Shaping a minibinder to a cyclic nucleotide-binding domain

A surface that mixes oily side chains with charged ones poses a chemical problem: a binder must cover the oily parts without stranding the charges away from water. This site, on a cyclic nucleotide-binding domain-containing protein from Alphaproteobacteria, spreads such a mixture across helices, strands and loops. The binder has 67 residues and three helices. All structures here come from models, and the effects on binding are predicted by scoring those models rather than measured.

Target sequence: MEQILVAAATLPVSVLGPRAVLVNEGARTGKLYILKSGDLEVVRDGSTVAAIGDPGSVIGDMSALLDLPHSATVRTRNGAEVHVADDADAFLDAHPAAARHIAKLLAARLHKTTALLVDMRRQAKVREDQVMFDKIFALLE

Starting binder sequence: GDSEIEKLFKKLLKLMYAASSSDSDSDDSMRAISSALYKLMRAYFKSGNIEDAKKAFEFVLAALGRV

In silico complex, binder last:
Amino acid sequence: MEQILVAAATLPVSVLGPRAVLVNEGARTGKLYILKSGDLEVVRDGSTVAAIGDPGSVIGDMSALLDLPHSATVRTRNGAEVHVADDADAFLDAHPAAARHIAKLLAARLHKTTALLVDMRRQAKVREDQVMFDKIFALLE
Amino acid sequence: GDSEIEKLFKKLLKLMYAASSSDSDSDDSMRAISSALYKLMRAYFKSGNIEDAKKAFEFVLAALGRV
């Protein structure tokens, strides 16, 4: 049982038809969304990059926690029902178990991103490829 | 060239989408994404498009962070 879904049961439910936009890339809502049922997709720079279909999935956690714009558009594929916390901070303050769950989700995402970076650097076994990474990462700094 | 870059980008998108659909212990999925991204960056770099290689890296990092 997902403790996030138990906490979310106290929230209003939004029912969305097919291909409906839940959040737009660049928008800043202060809201948190928790998937109740249905399927969502994540779109960034015009490309679909992820699917979200597991009940209890959390949308907008980074944006709400860091007070940053949403990094991608999230829309339904075939429709969805989502729990909506209009005030993410208030919801998380009221439900410490949900906040702990989100902390675990964020830790897992960080671990995956770190592992990606480490593995890419490991692949650069020859000097030409090492030079490539040095040049690319200098542009990021 | 350009045809190879397009194939690698499409492969990368496919891998990222598949990994998001199957999210319990995704070390193999992340390794596949890492490999595809590495090849795409290398292809851009060899064609002289170092800025595009940088953008590909940023795109994947942002997509993995998702909303």
């Amino acid at each position: 049982m997902e403790q996030i879904l138990v906490a979310a049961a106290t929230l209003p439910v939004s029912v969305l038809g097919p291909r409906a936009v839940l959040v737009n890339e660049g928008a800043r809502t202060g809201k948190l969304y928790i998937l109740k049922s249905g399927d969502l997709e994540v779109v960034r720079d015009g490309s679909t990059v992820a699917a979200i279909g597991d009940p209890g999935s959390v949308i907008g956690d980074m944006s709400a926690l860091l007070d940053l714009p949403h990094s991608a558009t999230v829309r339904t594929r075939n429709g969805a029902e989502v729990h909506v916390a209009d005030d993410a901070d208030a919801f998380l303050d009221a439900h410490p178990a949900a906040a702990r769950h989100i902390a675990k989700l964020l830790a897992a995402r960080l671990h995956k991103t770190t592992a990606l970076l480490v593995d890419m650097r490991r692949q650069a076994k020859v000097r030409e490829d090492q030079v490539m990474f040095d040049k690319i990462f200098a542009l990021l700094e | 060239g350009d045809s190879e870059i397009e194939k690698l980008f499409k492969k990368l998108l496919k891998l990222m989408y598949a990994a998001s659909s199957s999210d319990s212990d995704s070390d193999d999925s992340m390794r596949a994404i890492s490999s595809a991204l590495y090849k795409l960056m290398r292809a851009y770099f060899k064609s002289g498009n170092i800025e595009d290689a940088k953008k590909a890296f940023e795109f994947v990092l942002a997509a993995l962070g998702r909303v």

Binder helix 1 lies along target residues S47 to A51. Helix 2 meets the helical region around target M120 and F133, and helix 3 reaches from target I136 across to R44. Edits always name binder residues, and each mutant is made from, and compared with, the best design so far.

What does I50E do to helix 3? Predicted affinity stays about the same. Isoleucine rests against target K135 and I136, whereas glutamate forms a salt bridge with K135. The ion pair may just repay the lost nonpolar contact, and the edit is not kept.

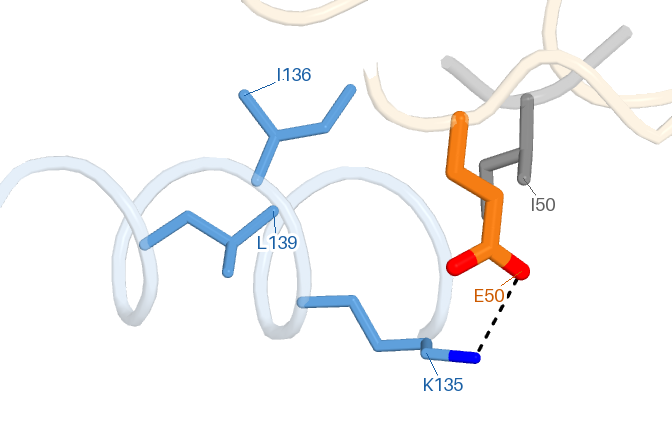
Binder I50E near target K135, I136 and L139, with the old side chain gray, the new one orange and target residues blue. The close-ups each come from a single predicted structure, whose polar contacts are dashed; only those that persist from model to model count as bonds in the text.

How does a mutant with F9K, F59L and A62V fare? Predicted affinity falls sharply, and all three edits are dropped. Originally binder F9 grazes target S47, F59 lies against target R44 and V49, and A62 touches R44. The mutant cannot be placed reliably on the target, so there are no new contacts to show which edit is responsible.

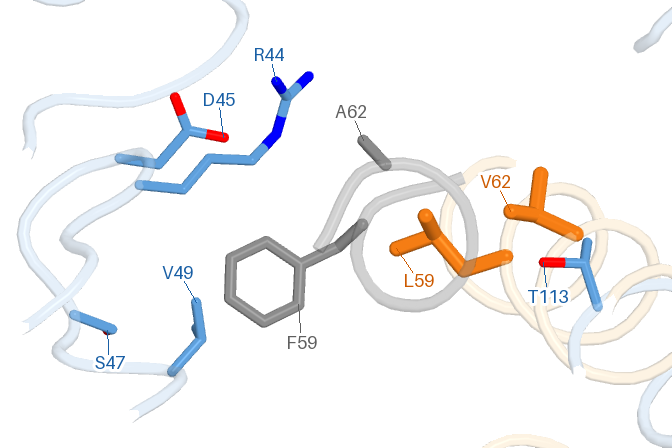
F59L and A62V near target R44 and V49, with the mutant laid onto the earlier pose.

What happens with R66H, in the binder's tail? Predicted affinity rises greatly, making this the best design so far. Arginine puts a positive charge close to target R109. Histidine, shorter and mostly neutral, settles against target M62, R109 and T113, with a hydrogen bond to T113 and a backbone hydrogen bond to S71. Binder E58 also gains a salt bridge with target R44. The likely explanation is that a snug polar fit replaces a repulsion.

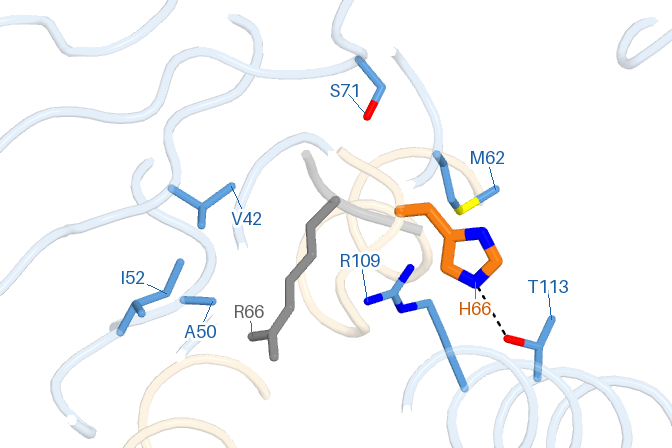
R66H among target M62, S71, R109 and T113.

What comes of combining I50E, F57L and A63F in helix 3? Predicted affinity hardly moves, and none is kept. Binder E50 again pairs with target K135. The smaller leucine at 57 holds target F137 and L140 but loses L117, while phenylalanine at 63 touches target V49 as alanine does. The edits could be individually mild or could offset one another.

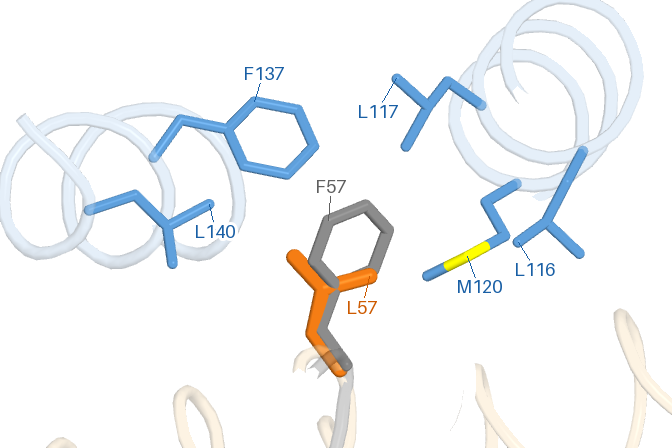
F57L beside target L117, F137 and L140.

How do S34N, M41L and V67T perform together? Predicted affinity falls, so they are discarded. Asparagine at 34 keeps a hydrogen bond to target D119 but loses the one to Q123. Leucine at 41 retains methionine's nonpolar partners and adds target M132. Threonine at 67 contacts target V42 and bonds backbone to backbone with S71, while binder H66 loses its packing against target T113. The losses may outweigh the gains, but no edit can be singled out.

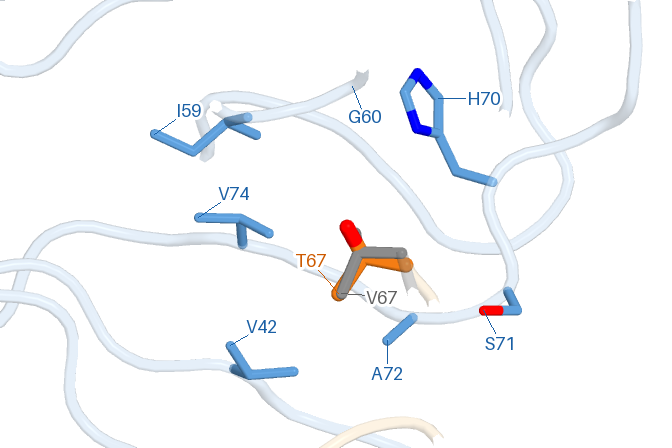
V67T near target V42, H70, S71 and A72.

What if F59Q exchanges an aromatic ring in helix 3 for an amide? Predicted affinity rises, and this becomes the best design so far. Phenylalanine lies against target R44, D45 and V49. Glutamine still touches R44 and V49 and adds a hydrogen bond to the R44 backbone. This partly polar strand surface seems to suit a side chain that can both cover it and bond to it.

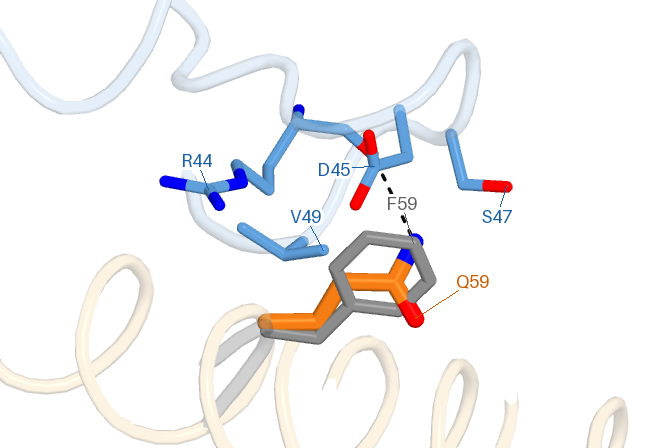
F59Q beside target R44, D45 and V49.

What follows from S3A, S22A and V67S? A steep fall in predicted affinity rules this mutant out, and its position on the target becomes uncertain. Neither original serine has a lasting target contact, whereas binder V67 brushes a cluster that includes target V42, M62, A72 and V74. That makes V67S the natural suspect, though this mutant does not isolate it.

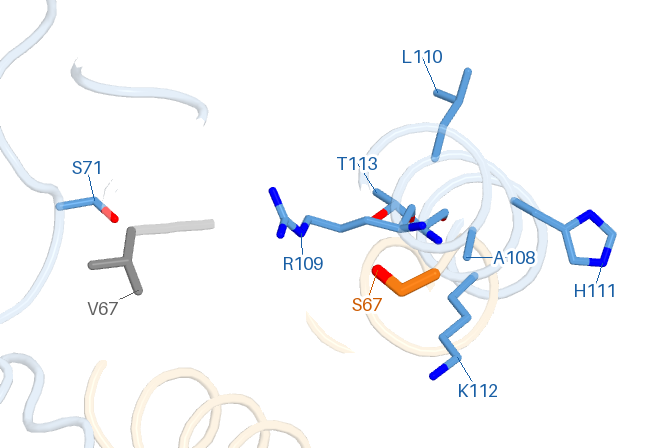
V67S near target S71 and R109, with the mutant laid onto the earlier pose.

Do D2Q, Y38F and I50E shift the balance? Predicted affinity is essentially unchanged, and they are set aside. Binder position 2 stays clear of the target, and E50 once more trades nonpolar contact for target K135. Phenylalanine at 38 lacks tyrosine's hydrogen bonds to target D129 and the Q123 backbone, but its ring remains against target Q123, A124, M132 and F133. The ring may matter more than the hydroxyl.

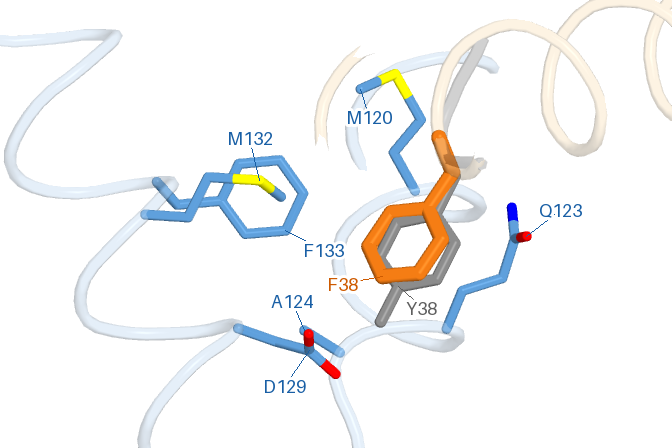
Y38F among target Q123, A124, D129, M132 and F133.

What is the effect of I50T? Predicted affinity holds level, and the edit is not adopted. Isoleucine sits against target I136 and L139, which the smaller, more polar threonine only skims. As with glutamate, giving up this nonpolar contact appears to cost little.

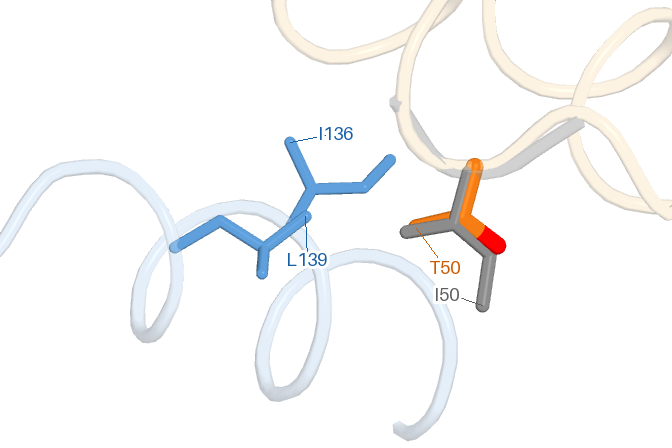
I50T beside target I136 and L139.

How does helix 3 take the larger side chain of V60Y? Predicted affinity falls, and valine stays. Tyrosine makes fuller contact with target L116 than valine does, but binder S34 loses packing against target D119, and binder I50 loses target I136. The bulky ring may shift how the helices sit, so a local gain need not help the whole interface.

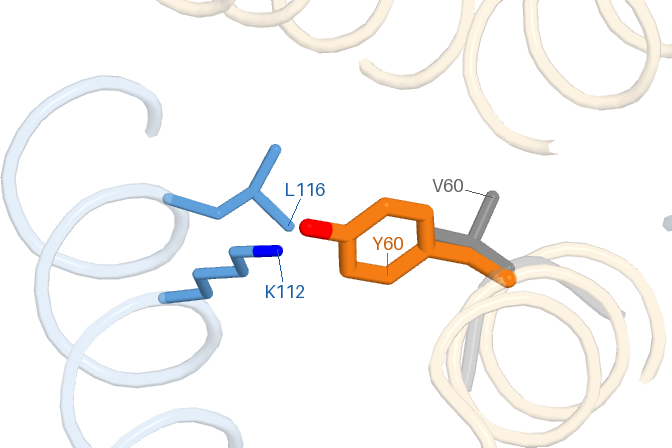
V60Y near target K112 and L116.

What do L13Q, E58K and A63L bring? Predicted affinity falls, and none is carried forward. Glutamine at 13 loosens the contact with target S47, and leucine at 63 touches target A50 instead of V49. Lysine at 58 replaces a salt bridge to target R44 with a nearby like charge. That reversal is a plausible cause, although the other edits may contribute.

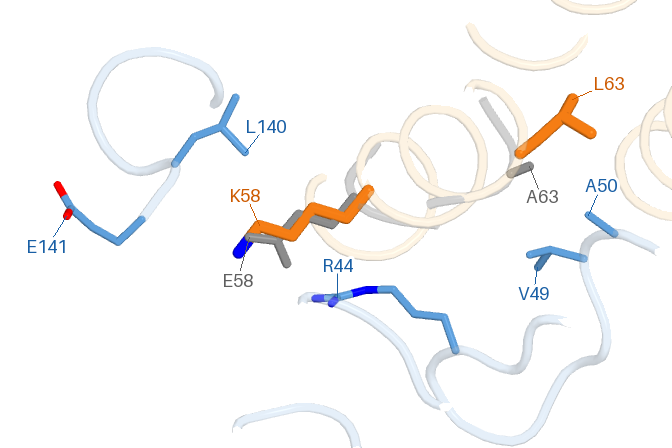
E58K and A63L near target R44, V49, A50 and L140.

How does the aromatic trio Y38F, F45Y and A63F fare? Predicted affinity rises, and all three enter the best design so far. Binder F38 again gives up its hydrogen bonds but keeps its ring contacts. Tyrosine at 45 stays on target M132 and touches E128 in place of K135, perhaps suiting that polar edge, while binder F63 covers target V49. Nearby, binder L64 gains target K112 and T113, and the binder V67 backbone bonds to target S71. Y38F and A63F have each appeared in mutants with no predicted gain, but that does not prove F45Y deserves the credit.

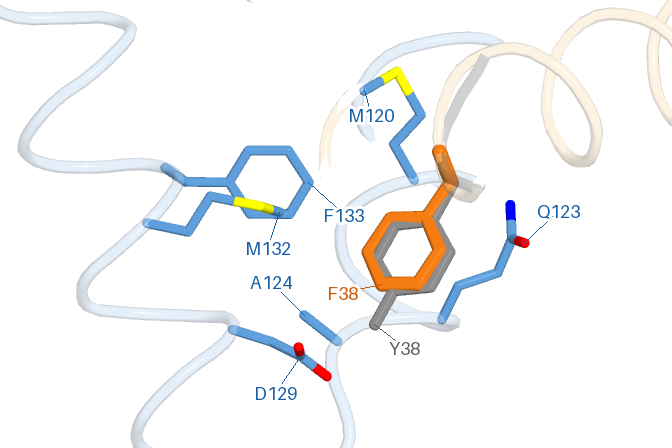
Y38F beside target M120, Q123, D129 and F133.

What does V67S do by itself? Predicted affinity falls sharply, and the edit is rejected. Valine's backbone bonds to target S71, but with serine the binder has no dependable placement. Serine could make the same backbone bond, so that contact does not explain the loss. Valine's branched, nonpolar side chain may help seat the tail.

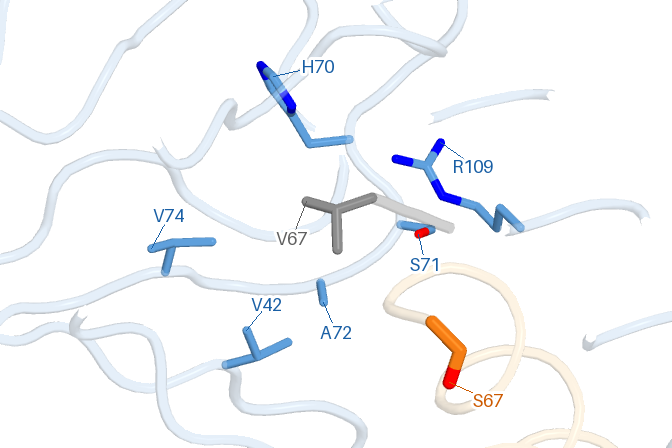
V67S near target V42, S71 and V74, with the mutant laid onto the earlier pose.

And A62V alone? Predicted affinity is little changed, so alanine remains. Valine keeps the contact with target R44 and adds V49 and S71, but binder F63 loses V49. One residue seems simply to take over its neighbor's contact.

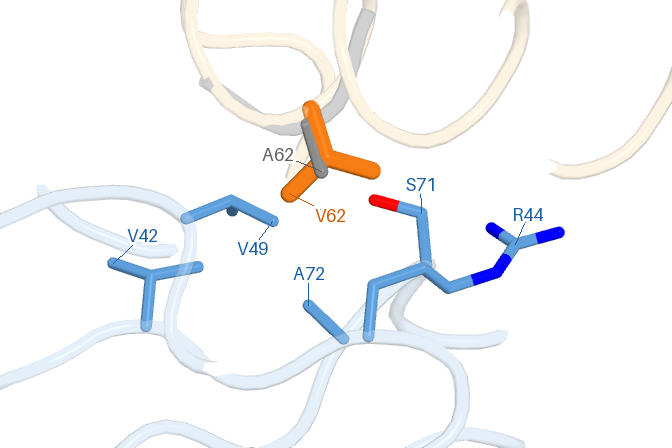
A62V near target R44, V49 and S71.

Does removing a negative charge with D2Q matter? Predicted affinity stays put, and the edit is left out. Neither side chain, at the start of helix 1, makes a lasting target contact, which probably explains the indifference.

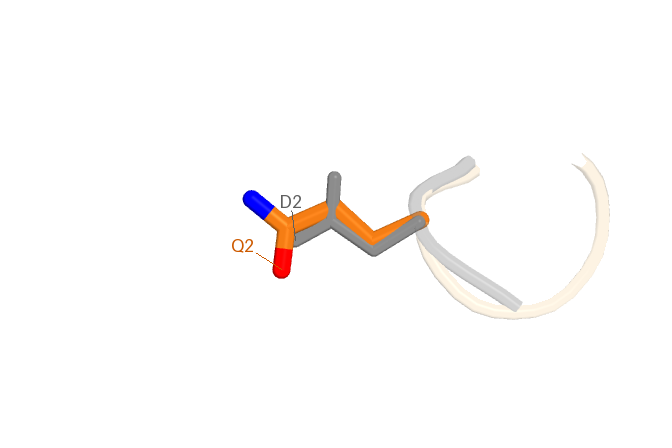
D2Q, with no target residue close enough to be drawn.

What about S21A, at the other end of helix 1? There is no real change in predicted affinity, and serine stays. Both residues only graze target A51, so the hydroxyl seems to contribute little.

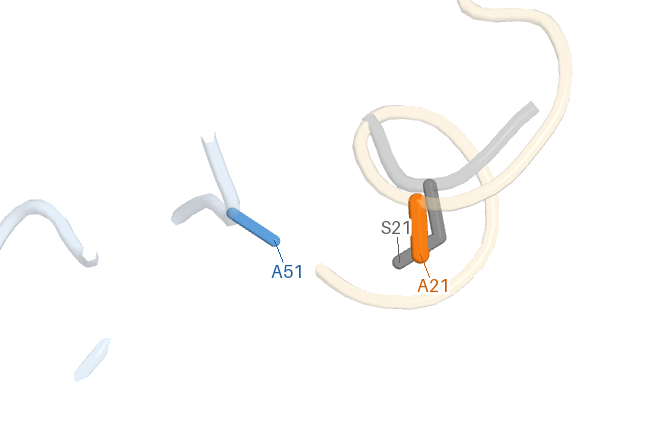
S21A beside target A51.

How does K46R in helix 2 turn out? Predicted affinity is about the same, and the edit is not retained. Lysine has no persistent target partner, while arginine forms a salt bridge with target E128. An ion pair at the rim may gain little over leaving both charges in water.

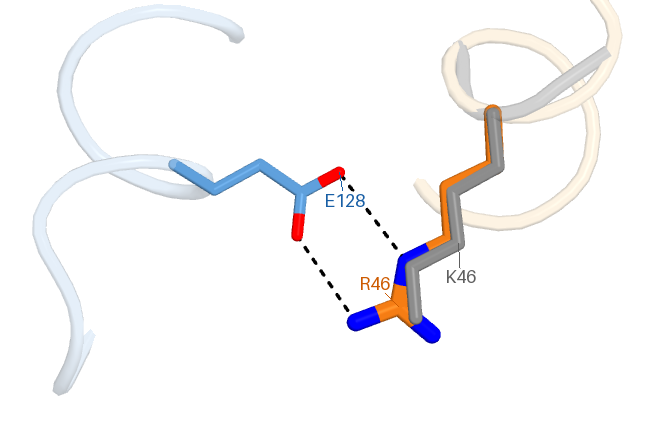
K46R beside target E128.

What happens when S35G removes a side chain from helix 2? Predicted affinity remains level, and serine is kept. Either residue makes only glancing contact with target Q123, so there is apparently little to lose at the interface.

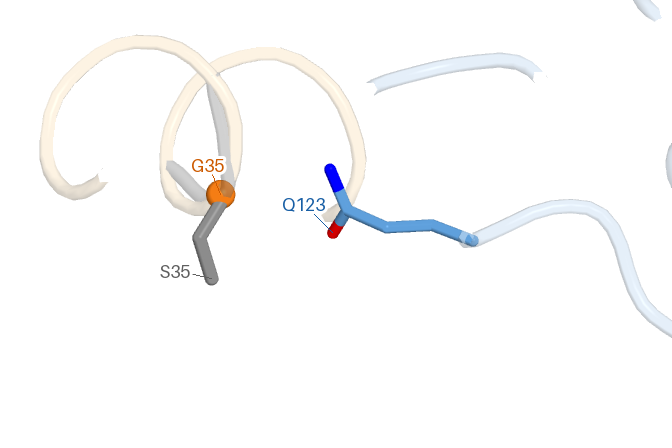
S35G beside target Q123.

What results from S21A, F57L and V67S together? Predicted affinity falls, and the mutant is discarded. Binder A21 still grazes target A51, while L57 loses target L117 and M120. This time the binder can be placed, but S67 has no stable contact, and binder L64 loses its backbone bond to target R109. The result fits the earlier trouble with V67S, though the fall is smaller and F57L may share the blame.

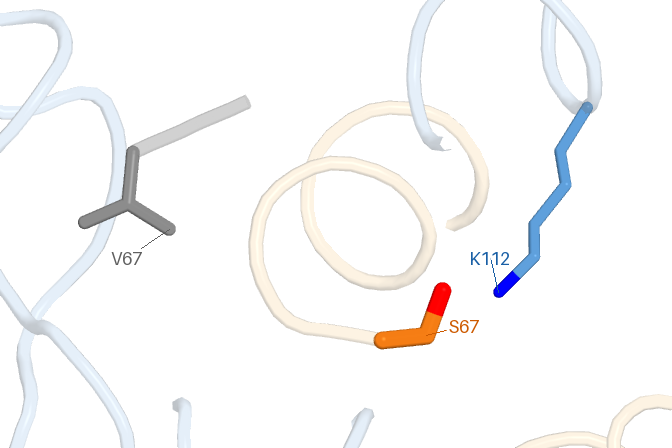
V67S near target K112, with the old binder laid onto the new pose.

The best design overall carries Y38F, F45Y, F59Q, A63F and R66H. Its predicted affinity is far above that of the start, and its interface is modelled with confidence.

Final binder sequence: GDSEIEKLFKKLLKLMYAASSSDSDSDDSMRAISSALFKLMRAYYKSGNIEDAKKAFEQVLAFLGHV

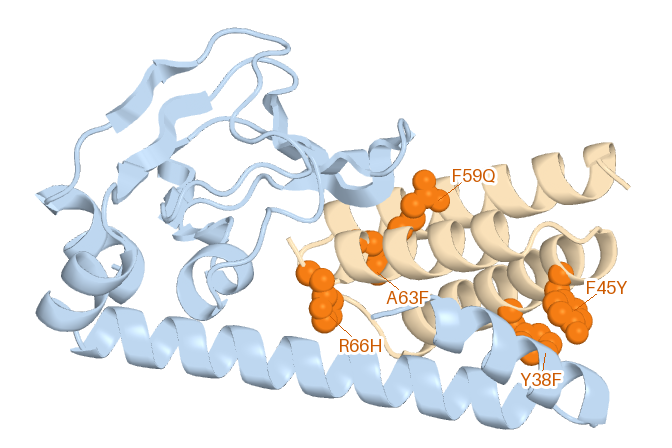
The final complex, with the target pale blue, the binder pale orange and the changed side chains as orange spheres.

The predictions favor a binder that covers the target's helical patch of L117, M120, F133, I136, F137 and L140 with nonpolar side chains, here binder L37, F38, M41 and F57. Binder M16 and Y17 cover the strand around target V49 and A50, although these two were never varied. Aromatic residues at binder 45 and 63 are favored as part of a combination, while binder 2, 21, 35, 46 and 50 tolerate the changes tried.

The clearest predicted preferences lie toward the binder's C-terminus: an amide at 59 to bond with the target R44 backbone, a mostly neutral, hydrogen-bonding ring at 66 between target M62, R109 and T113, and valine at 67. Glutamate at 58 pairs with target R44 and looks worth keeping. The predictions argue against arginine at 66, serine at 67, tyrosine at 60 and, less certainly, lysine at 58, and they give little reward for extra salt bridges at the rim.